# Fitting an antibody to a Deinococcus nuclease

A phenylalanine offers its aromatic ring from one strand of our target, a nuclease from Deinococcus, possibly just one domain of it. Leucine and methionine side chains lie nearby, and a loop rich in serine forms another part of the site. The binder is an antibody Fv, a pair of heavy-chain and light-chain variable domains. Every structure and binding effect described here is a computer prediction, with nothing measured.

Target sequence: MMALLMFRRALLVSLLLSSPALAQSSGVSGRLLFFNDECSFMLDLGLNTPSSSLGGKLSGVKCKEGAAAAVRKLITKDARVQFKVTKVSSYPEGTLTFRNQDIADWLVSKKLAVRGS

Starting design: VH: EVQLQESGPSLVKPSQTLSLTCSVTGDSITSGQHSWIRKFPGNKLEYMGYIDLLGIKNYHPSLKSRISITRDTSKNQHYLQLSSVTTEDTATYYCANGNGRYWGEGTLVTVSA VL: DIVLTQSPATLSVTPGDSVSLSCRASQSVEPMLHWYQQKSHESPRLLIKYADELLSGIPSRFSGSGSGTDFTLSINSVETEDFGMYFCQQSFLNKWTFGGGTKLEIK

This is the structural model for those sequences.
Amino acid sequence: MMALLMFRRALLVSLLLSSPALAQSSGVSGRLLFFNDECSFMLDLGLNTPSSSLGGKLSGVKCKEGAAAAVRKLITKDARVQFKVTKVSSYPEGTLTFRNQDIADWLVSKKLAVRGS
Amino acid sequence: EVQLQESGPSLVKPSQTLSLTCSVTGDSITSGQHSWIRKFPGNKLEYMGYIDLLGIKNYHPSLKSRISITRDTSKNQHYLQLSSVTTEDTATYYCANGNGRYWGEGTLVTVSA
Amino acid sequence: DIVLTQSPATLSVTPGDSVSLSCRASQSVEPMLHWYQQKSHESPRLLIKYADELLSGIPSRFSGSGSGTDFTLSINSVETEDFGMYFCQQSFLNKWTFGGGTKLEIK
């Protein structure tokens, strides 16, 4: 339940300080500010704090020209998406989901992305 | 109300490590992004780096070899370390929360022999 | 590195004038362009995020616009408390840089 986790974020952080797996298992929800043909994106998390944006990249795919336009047509400016981080390094990578649709899967089905390193 | 306060030395000798602390009250440091910014003489601002809400660190490329940003969530503090300082590192150092909505008052650090 | 170039460096105006401050990026940063105000002896204050979204508590005479590489901060009818430094900042793909600033001063 994303809304419950967001409302209790301060309490959950204090209780789960030793667990990076929570971010990977529950993910974060946000407004899609930007998506490009490199599978990179920026989210507005809309949190109660002023720190509200997070950059990420789709894991396991390489986007093609036209991916950005297709995603912008599918996901309107005010719509919310779910980002679940699956790789934590210098840049977050993971799965992006809109209304139960995995965006990487959808882009591959449209031949606007390919699977692989 | 969120408040941030920088603390640390005001004078550091060249080649030493500058260490600063940001103490945060009114919110948890894990509920948002935390950054260090410095203002050089002449009013030029530089984002030095930040730690995001996932704990991922991003450093300015020119500082990457000498900067470390860390945090202690039990003390609600985050820290800046800048090694091998020179006189060019003389600046007012700020910590900030979020996209800069909340800033500390800043602390002037002078690097001088 | 993404370079932000602000112009003019100094803008001298009389209270009541309307002004526009320019920020140009060396590559597209849309929409990740933000505007800050810093008055004398104060810490910087965020005015506008994501090019055109005014923060709560900031007077409506401030507005932002622009896309791609070209961004503008507008102040409709400058008030005496508006004088100070204005900085643009970009956060495109988690990389953060500031512009050199524009000083807004009384004529």
């Amino acid at each position: 339940m994303m809304a419950l986790l967001m409302f209790r974020r301060a309490l959950l952080v204090s209780l789960l300080l030793s667990s990076p797996a929570l971010a990977q298992s529950s993910g974060v929800s946000g407004r899609l500010l930007f998506f490009n043909d490199e599978c990179s994106f920026m989210l507005d998390l809309g949190l109660n704090t002023p720190s509200s944006s997070l950059g990420g990249k789709l894991s396991g795919v390489k986007c093609k020209e036209g991916a950005a336009a297709a995603v912008r047509k599918l996901i309107t400016k005010d719509a919310r998406v779910q980002f679940k981080v699956t790789k934590v390094s210098s840049y977050p990578e993971g799965t992006l989901t809109f209304r139960n649709q995995d965006i990487a899967d959808w882009l591959v089905s449209k031949k606007l992305a390919v699977r692989g390193s | 109300e969120v408040q941030l306060q920088e603390s640390g030395p005001s004078l550091v000798k060249p080649s030493q490590t500058l260490s600063l602390t940001c103490s945060v009250t009114g919110d948890s440091i894990t509920s948002g992004q935390h950054s260090w910014i410095r203002k050089f003489p002449g009013n030029k601002l530089e984002y030095m780096g930040y730690i995001d809400l996932l704990g991922i660190k991003n450093y300015h490329p020119s500082l990457k070899s000498r900067i470390s940003i860390t945090r202690d969530t039990s003390k609600n503090q985050h820290y800046l370390q800048l090694s091998s300082v020179t006189t060019e590192d003389t600046a007012t150092y700020y910590c900030a929360n979020g996209n800069g909505r909340y800033w500390g008052e800043g602390t002037l650090v002078t690097v001088s022999a | 590195d993404i370079v932000l170039t602000q112009s003019p460096a100094t803008l001298s105006v009389t209270p009541g004038d309307s002004v526009s401050l320019s920020c140009r990026a060396s590559q597209s940063v849309e929409p990740m362009l933000h505007w800050y105000q810093q008055k004398s002896h104060e810490s910087p204050r965020l005015l506008i995020k994501y090019a055109d979204e005014l923060l709560s508590g900031i007077p409506s005479r401030f507005s932002g616009s622009g896309s791609g590489t070209d961004f503008t901060l507008s102040i409709n009818s400058v008030e005496t408390e508006d004088f100070g430094m204005y900085f643009c900042q970009q956060s495109f793909l988690n990389k953060w840089t500031f512009g050199g600033g524009t000083k807004l001063e009384i004529k």

Residues are numbered sequentially along each chain, without an antibody numbering scheme. Each variant is made from the template, the best design so far, and compared with it.

## The target's strands and serine-rich loop

What happens if we change heavy-chain Ser28 to Ala, light-chain Glu53 to Ile and light-chain Leu93 to Val? The variant ranks far lower. In the template, Ser28 has no consistent contact, Leu93 rests on target Tyr91, and Glu53 forms a salt bridge with target Arg31 while lying near the like-charged target Asp44. Isoleucine cannot make that bridge, and valine has less reach than leucine. Either could matter, but the model cannot place this variant reliably.

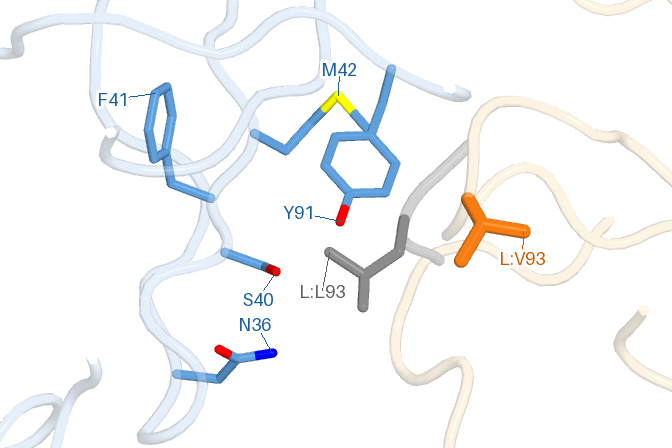
Light-chain Leu93 to Val near target Ser40, Met42 and Tyr91, with the old side chain gray, the new one orange and target residues blue. Only one of the repeated predictions is pictured each time, with dashes for its possible hydrogen bonds; the text counts only contacts that most of the models share.

How about heavy-chain Gln33 to Leu, Gly98 to Ala and Arg101 to Ser? This variant scores about level with the template, which we keep. Leu33 settles against target Ser52, whereas glutamine only grazed target Ser51 and Ser53. Ala98 is as marginal as the glycine was. Meanwhile Ser101 gives up arginine's contact with target Pro50, and heavy-chain Leu54 leaves target Leu54. The gain and losses may simply cancel.

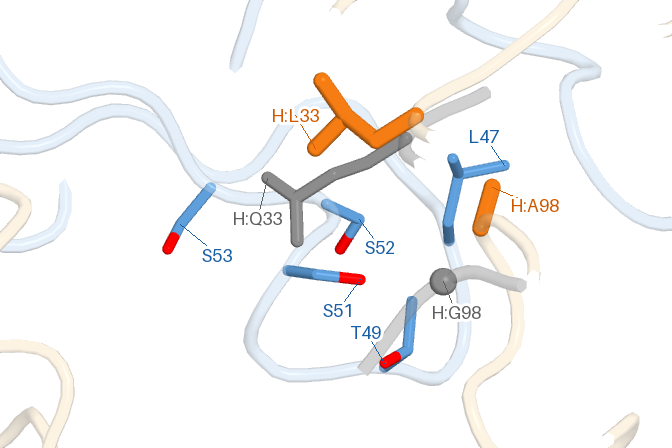
Heavy-chain Gln33 to Leu and Gly98 to Ala beside target Ser51, Ser52 and Ser53, with the old binder laid onto the new pose.

Where do heavy-chain Gly32 to Asp and light-chain Leu93 to Ala take us? By the model, the variant is far less likely to bind. No dependable pose emerges, so we can reason only from the template. Gly32 just brushes target Ser51, and aspartate would put a charge beside that neutral residue. Alanine would remove most of the side chain that meets target Tyr91. We cannot separate the two effects.

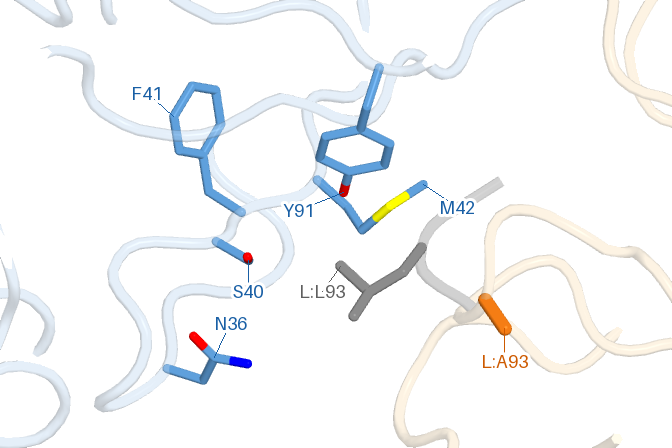
Light-chain Leu93 to Ala, laid onto the earlier pose near target Ser40, Met42 and Tyr91.

What follows from heavy-chain Asn97 to Glu and Tyr102 to Lys, together with light-chain Ser91 to Gly? The calculation disfavors the combination. Tyr102 lay against target Pro50 and Asn97 skimmed it, but neither charged replacement holds a contact. Aromatic rings pair well with proline rings, so losing tyrosine is a plausible cost. Gly91, like the serine before it, only grazes target Met42.

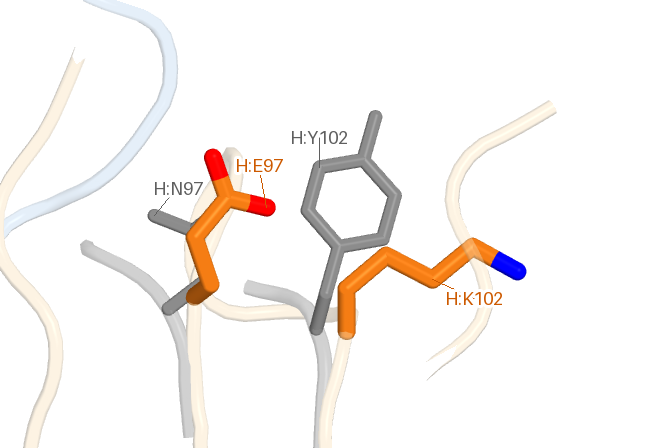
Heavy-chain Asn97 to Glu and Tyr102 to Lys, with the old binder laid onto the new pose and no target residue close enough to be drawn.

## The light-chain loops

What do light-chain Phe92 to Met and Asn94 to Val do? Together they are expected to reduce affinity. Methionine still meets target Phe34, the aromatic residue we began with. Asn94, however, had a hydrogen bond to the backbone of target Gly55 and leaned on target Tyr91. Valine keeps neither contact, and the antibody shifts. Its side chain cannot hydrogen-bond, which may explain part of the decline.

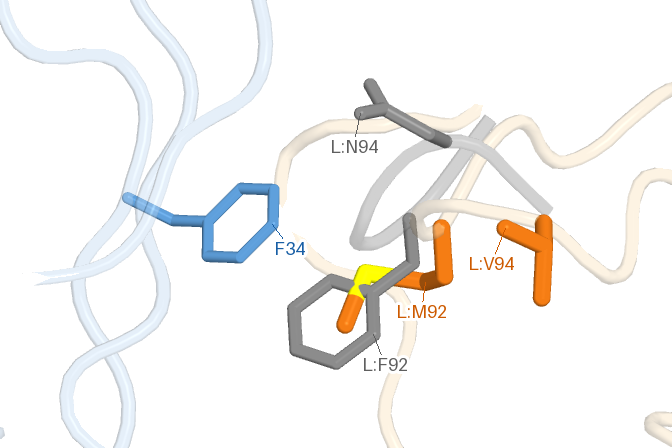
Light-chain Asn94 to Val and Phe92 to Met near target Phe34, with the old binder laid onto the new pose.

How does the design respond to heavy-chain Gln33 to Pro with light-chain Tyr50 to Phe and Asn94 to Gly? It scores far below the template. Pro33 reaches target Ser52, but Phe50, lacking tyrosine's hydroxyl, loses target Ser53 while keeping target Leu33 and Asp44. Gly94 forfeits both asparagine contacts. The pose moves, and heavy-chain Tyr102 comes off target Pro50. Both variants that replace Asn94 have now shifted, suggesting that it helps hold the antibody in register.

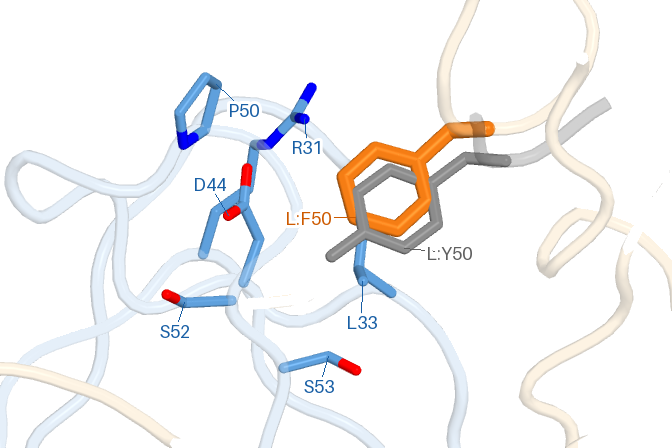
Light-chain Tyr50 to Phe among target Leu33, Asp44 and Ser53.

## The hydrophobic contacts of both chains

What if heavy-chain Leu54 goes to Ile and light-chain Leu93 to Glu? The calculation strongly disfavors this pair. In the template, heavy-chain Leu54 fits against target Leu54, Val85 and Pro92. Isoleucine is similarly hydrophobic but branches closer to the backbone, so it may fit differently. Glutamate would bring a charge to a position that lay against target Tyr91. Without a trustworthy pose, both explanations remain guesses.

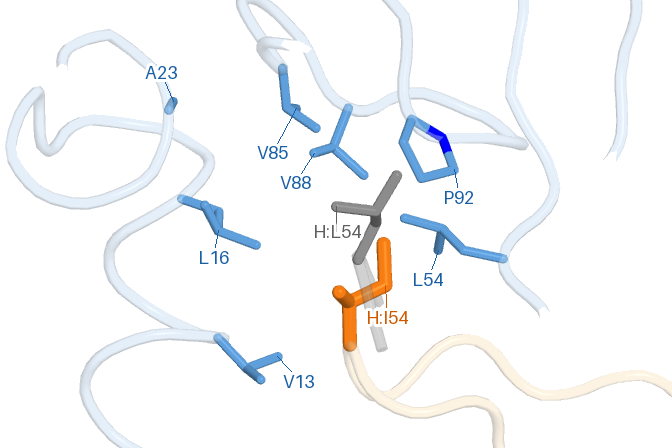
Heavy-chain Leu54 to Ile near target Leu54, Val85 and Pro92.

What comes of heavy-chain Gly32 to Asp and Arg101 to Lys, plus light-chain Tyr50 to His? This variant ranks far lower. Lysine preserves the charge of the arginine beside target Pro50, but histidine offers a smaller, more polar ring where tyrosine covered target Leu33, Asp44 and Ser53. The model again finds no convincing placement. That has now happened twice with Asp32, although never with that change alone.

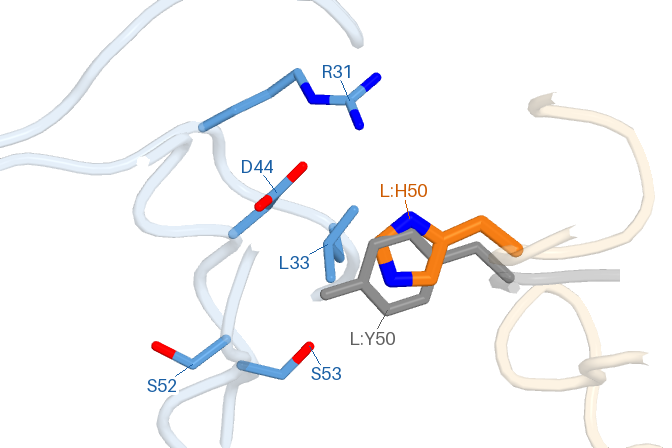
Light-chain Tyr50 to His near target Leu33, Asp44 and Ser53.

And heavy-chain Gly32 to Leu with light-chain Tyr50 to Ala and Leu93 to Ile? The predicted affinity is greatly reduced. Leu32 adds nonpolar bulk near target Ser51, Ala50 removes a whole ring from the interface, and Ile93 reshapes the side chain facing target Tyr91. The pose is too uncertain to read. Every variant replacing Tyr50 or Leu93 has fared badly, which hints that both matter, though other changes always accompany them.

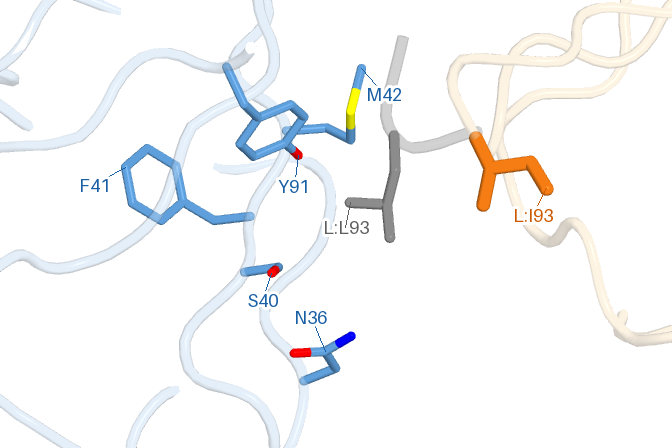
Light-chain Leu93 to Ile, laid onto the earlier pose near target Ser40, Met42 and Tyr91.

What is the effect of heavy-chain Ile56 to Gln, Asn58 to Tyr and Gly98 to Val? The variant is less likely to bind, by the model. Ile56 spanned target Val88, Ser90 and Pro92, and polar glutamine retains only the proline. Tyr58 loses asparagine's faint touch on target Ser90. In the shifted pose, Val98 gains packing on target Thr49 and Ser51, and light-chain Glu53 moves away from target Asp44, but these apparently do not compensate.

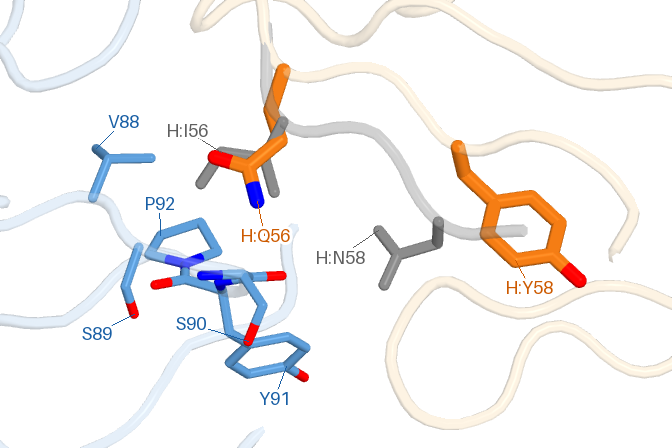
Heavy-chain Ile56 to Gln and Asn58 to Tyr beside the target loop from Val88 to Pro92.

## Around target Ser51 and Phe34

What do we get from heavy-chain Gln33 to Ile and Asn99 to Asp, with light-chain Phe92 to Tyr? The variant ranks higher and becomes the template, carrying all three changes forward. Ile33 lies against target Ser52. Asn99 only skimmed the serine loop, whereas Asp99 makes a backbone-to-backbone hydrogen bond with target Ser51. Tyr92 keeps the ring contact with target Phe34 and adds a hydrogen bond to target Asn36, which phenylalanine's side chain cannot make. Light-chain Glu53 also clears target Asp44. Since Leu33 and Pro33 reached Ser52 in variants that did not improve, the new hydrogen bonds seem the likelier explanation.

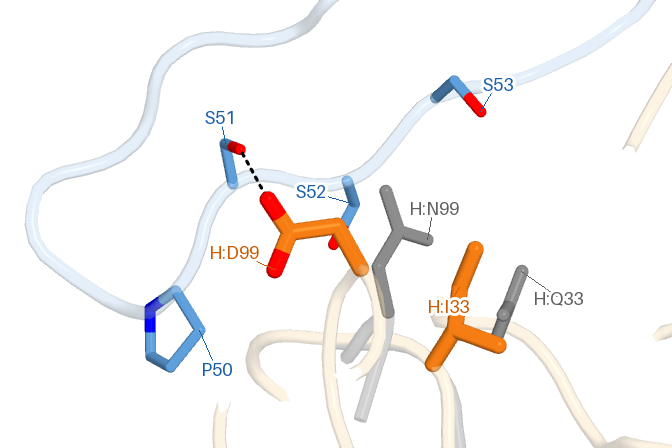
Heavy-chain Asn99 to Asp and Gln33 to Ile along target Pro50, Ser51, Ser52 and Ser53.

From here, how do heavy-chain Asp99 to Gly and light-chain Tyr92 to Phe compare? They score below the template. The hydrogen bonds to target Ser51 and Asn36 both vanish. As the pose shifts, light-chain Met32 leaves target Phe34, and light-chain Leu93 trades target Phe34 and Ser40 for Met42. Glycine could still bond through its backbone, so aspartate's side chain may help position the loop. Ile33 remains, which supports the value of the other two residues without telling us which matters more.

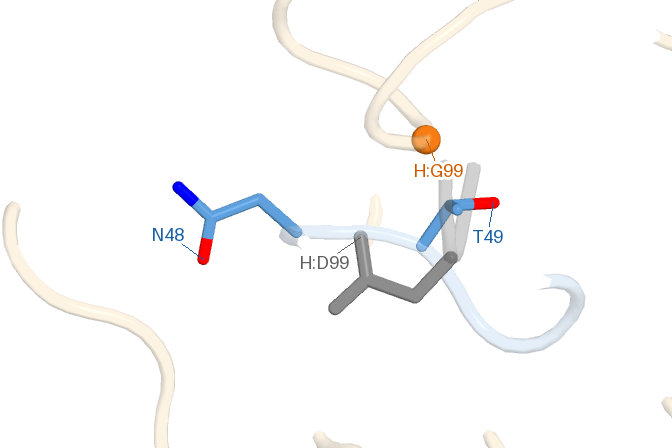
Heavy-chain Asp99 to Gly near target Asn48 and Thr49, with the old binder laid onto the new pose.

What about heavy-chain Asp27 to Asn and light-chain Leu93 to Gly? The pair is disfavored by the calculation. In this template Asp27 rests on target Thr49, while Leu93 touches target Phe34, Ser40 and Tyr91. Neither replacement keeps a lasting contact. The antibody moves, costing heavy-chain Ile33 its packing and both heavy-chain Asp99 and light-chain Asn94 their hydrogen bonds to target backbone. A local loss can apparently loosen distant parts of the interface.

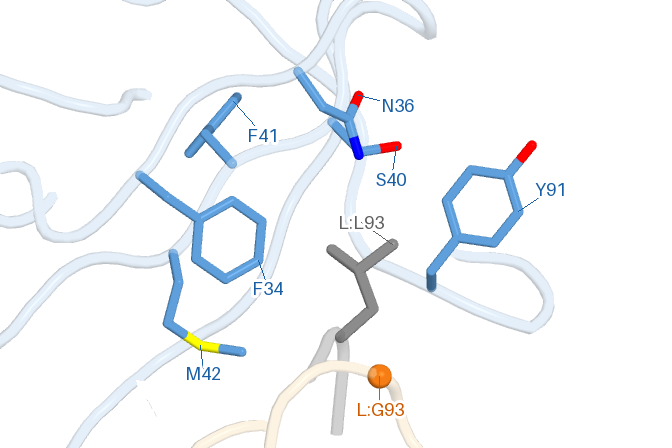
Light-chain Leu93 to Gly among target Phe34, Ser40 and Tyr91.

## Along the target from Leu47 to Leu54

How do heavy-chain Asp52 to Asn and Lys57 to Ile fare alongside light-chain Ser91 to Leu? They are expected to enhance affinity, and this variant is the new template. The changed residues themselves make only glancing contacts: Asn52 with target Leu54 as before, Ile57 newly with target Ser90, and Leu91 with target Ser53 as well as Met42. The clearer gains lie elsewhere. Light-chain Glu30 meets target Phe34, and light-chain Tyr50 packs against target Ser53 and hydrogen-bonds to target Asp44. The changes may seat the antibody better, but the contacts do not show how.

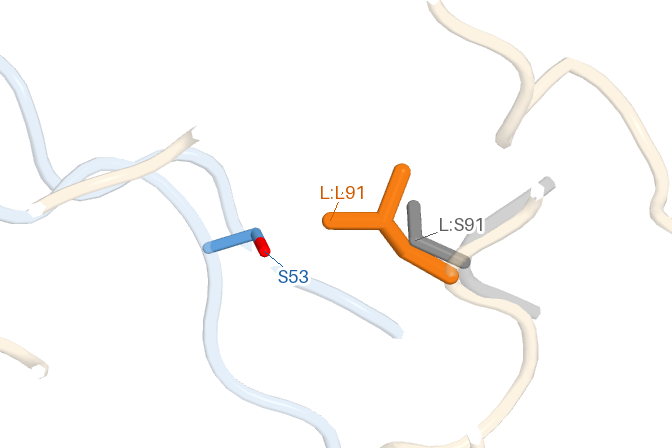
Light-chain Ser91 to Leu beside target Ser53.

What do heavy-chain Gly32 to Asn and Arg101 to Ala bring? The variant scores above the template, and both changes stay. Neither old residue had a consistent contact in this template. Now Asn32 lies against target Leu47 and hydrogen-bonds to target Thr49 and Ser52, while Ala101 fits against target Pro50. Heavy-chain Gly26 gains a backbone hydrogen bond to target Asn48, and heavy-chain Asp99 adds packing on target Ser51 and a bond to target Ser53. Light-chain Glu53, whose distance from target Asp44 varies between models, is clear of it here.

Asparagine's neutral amide both donates and accepts hydrogen bonds, which may suit this loop better than aspartate or leucine. Those residues came with other changes on an earlier template, so the comparison is only suggestive.

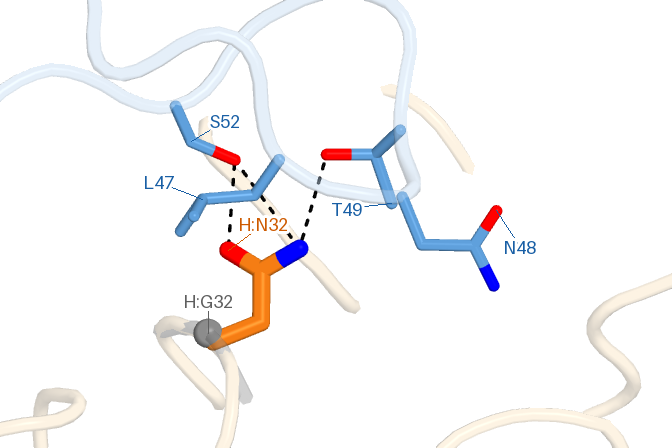
Heavy-chain Gly32 to Asn beside target Leu47, Asn48, Thr49 and Ser52, with the old binder laid onto the new pose.

## What this target wants

That last variant is the best overall. It ranks far higher than the starting design, and its interface is predicted with confidence.

Final design: VH: EVQLQESGPSLVKPSQTLSLTCSVTGDSITSNIHSWIRKFPGNKLEYMGYINLLGIINYHPSLKSRISITRDTSKNQHYLQLSSVTTEDTATYYCANGDGAYWGEGTLVTVSA VL: DIVLTQSPATLSVTPGDSVSLSCRASQSVEPMLHWYQQKSHESPRLLIKYADELLSGIPSRFSGSGSGTDFTLSINSVETEDFGMYFCQQLYLNKWTFGGGTKLEIK

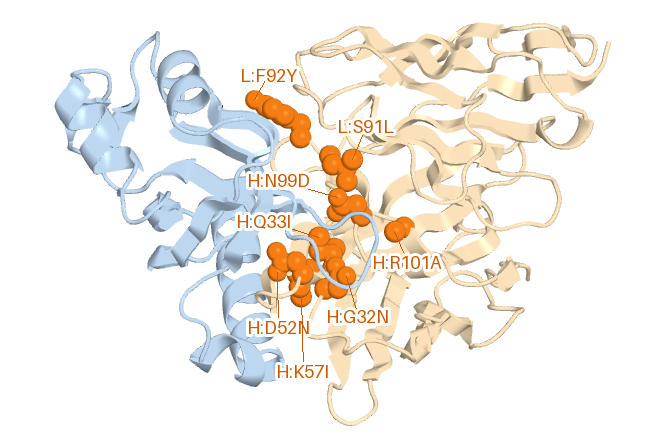
The whole final complex, with the target pale blue, the binder pale orange and side chains that differ from the start shown as orange spheres.

Along the target loop from Leu47 to Ser53, the predictions favor compact hydrogen-bonding side chains at heavy-chain Asn32 and Asp99, with the nonpolar heavy-chain Ile33 beside them. Target Pro50 takes a small residue and an aromatic ring, heavy-chain Ala101 and Tyr102. Aliphatic heavy-chain Leu53 and Ile56 cover target Leu45 and the stretch from Val88 to Ser90, respectively.

On the strands, the models prefer rings that also carry a hydroxyl: light-chain Tyr50 for target Leu33 and Asp44, and light-chain Tyr92 for target Phe34 and Asn36. Light-chain Pro31, Met32 and Leu93 supply hydrophobic packing around target Phe34. Light-chain Glu53 pairs with target Arg31, and light-chain Asn94 bonds to the backbone of target Gly55.

The predictions discourage replacing light-chain Tyr50, Leu93 or Asn94, putting aspartate or leucine at heavy-chain position 32, and exchanging heavy-chain Ile56 or Tyr102 for glutamine or lysine, respectively. Because every variant combines changes, these preferences are inferences. Overall, the calculation favors keeping the hydrophobic contacts while adding well-placed hydrogen bonds around them.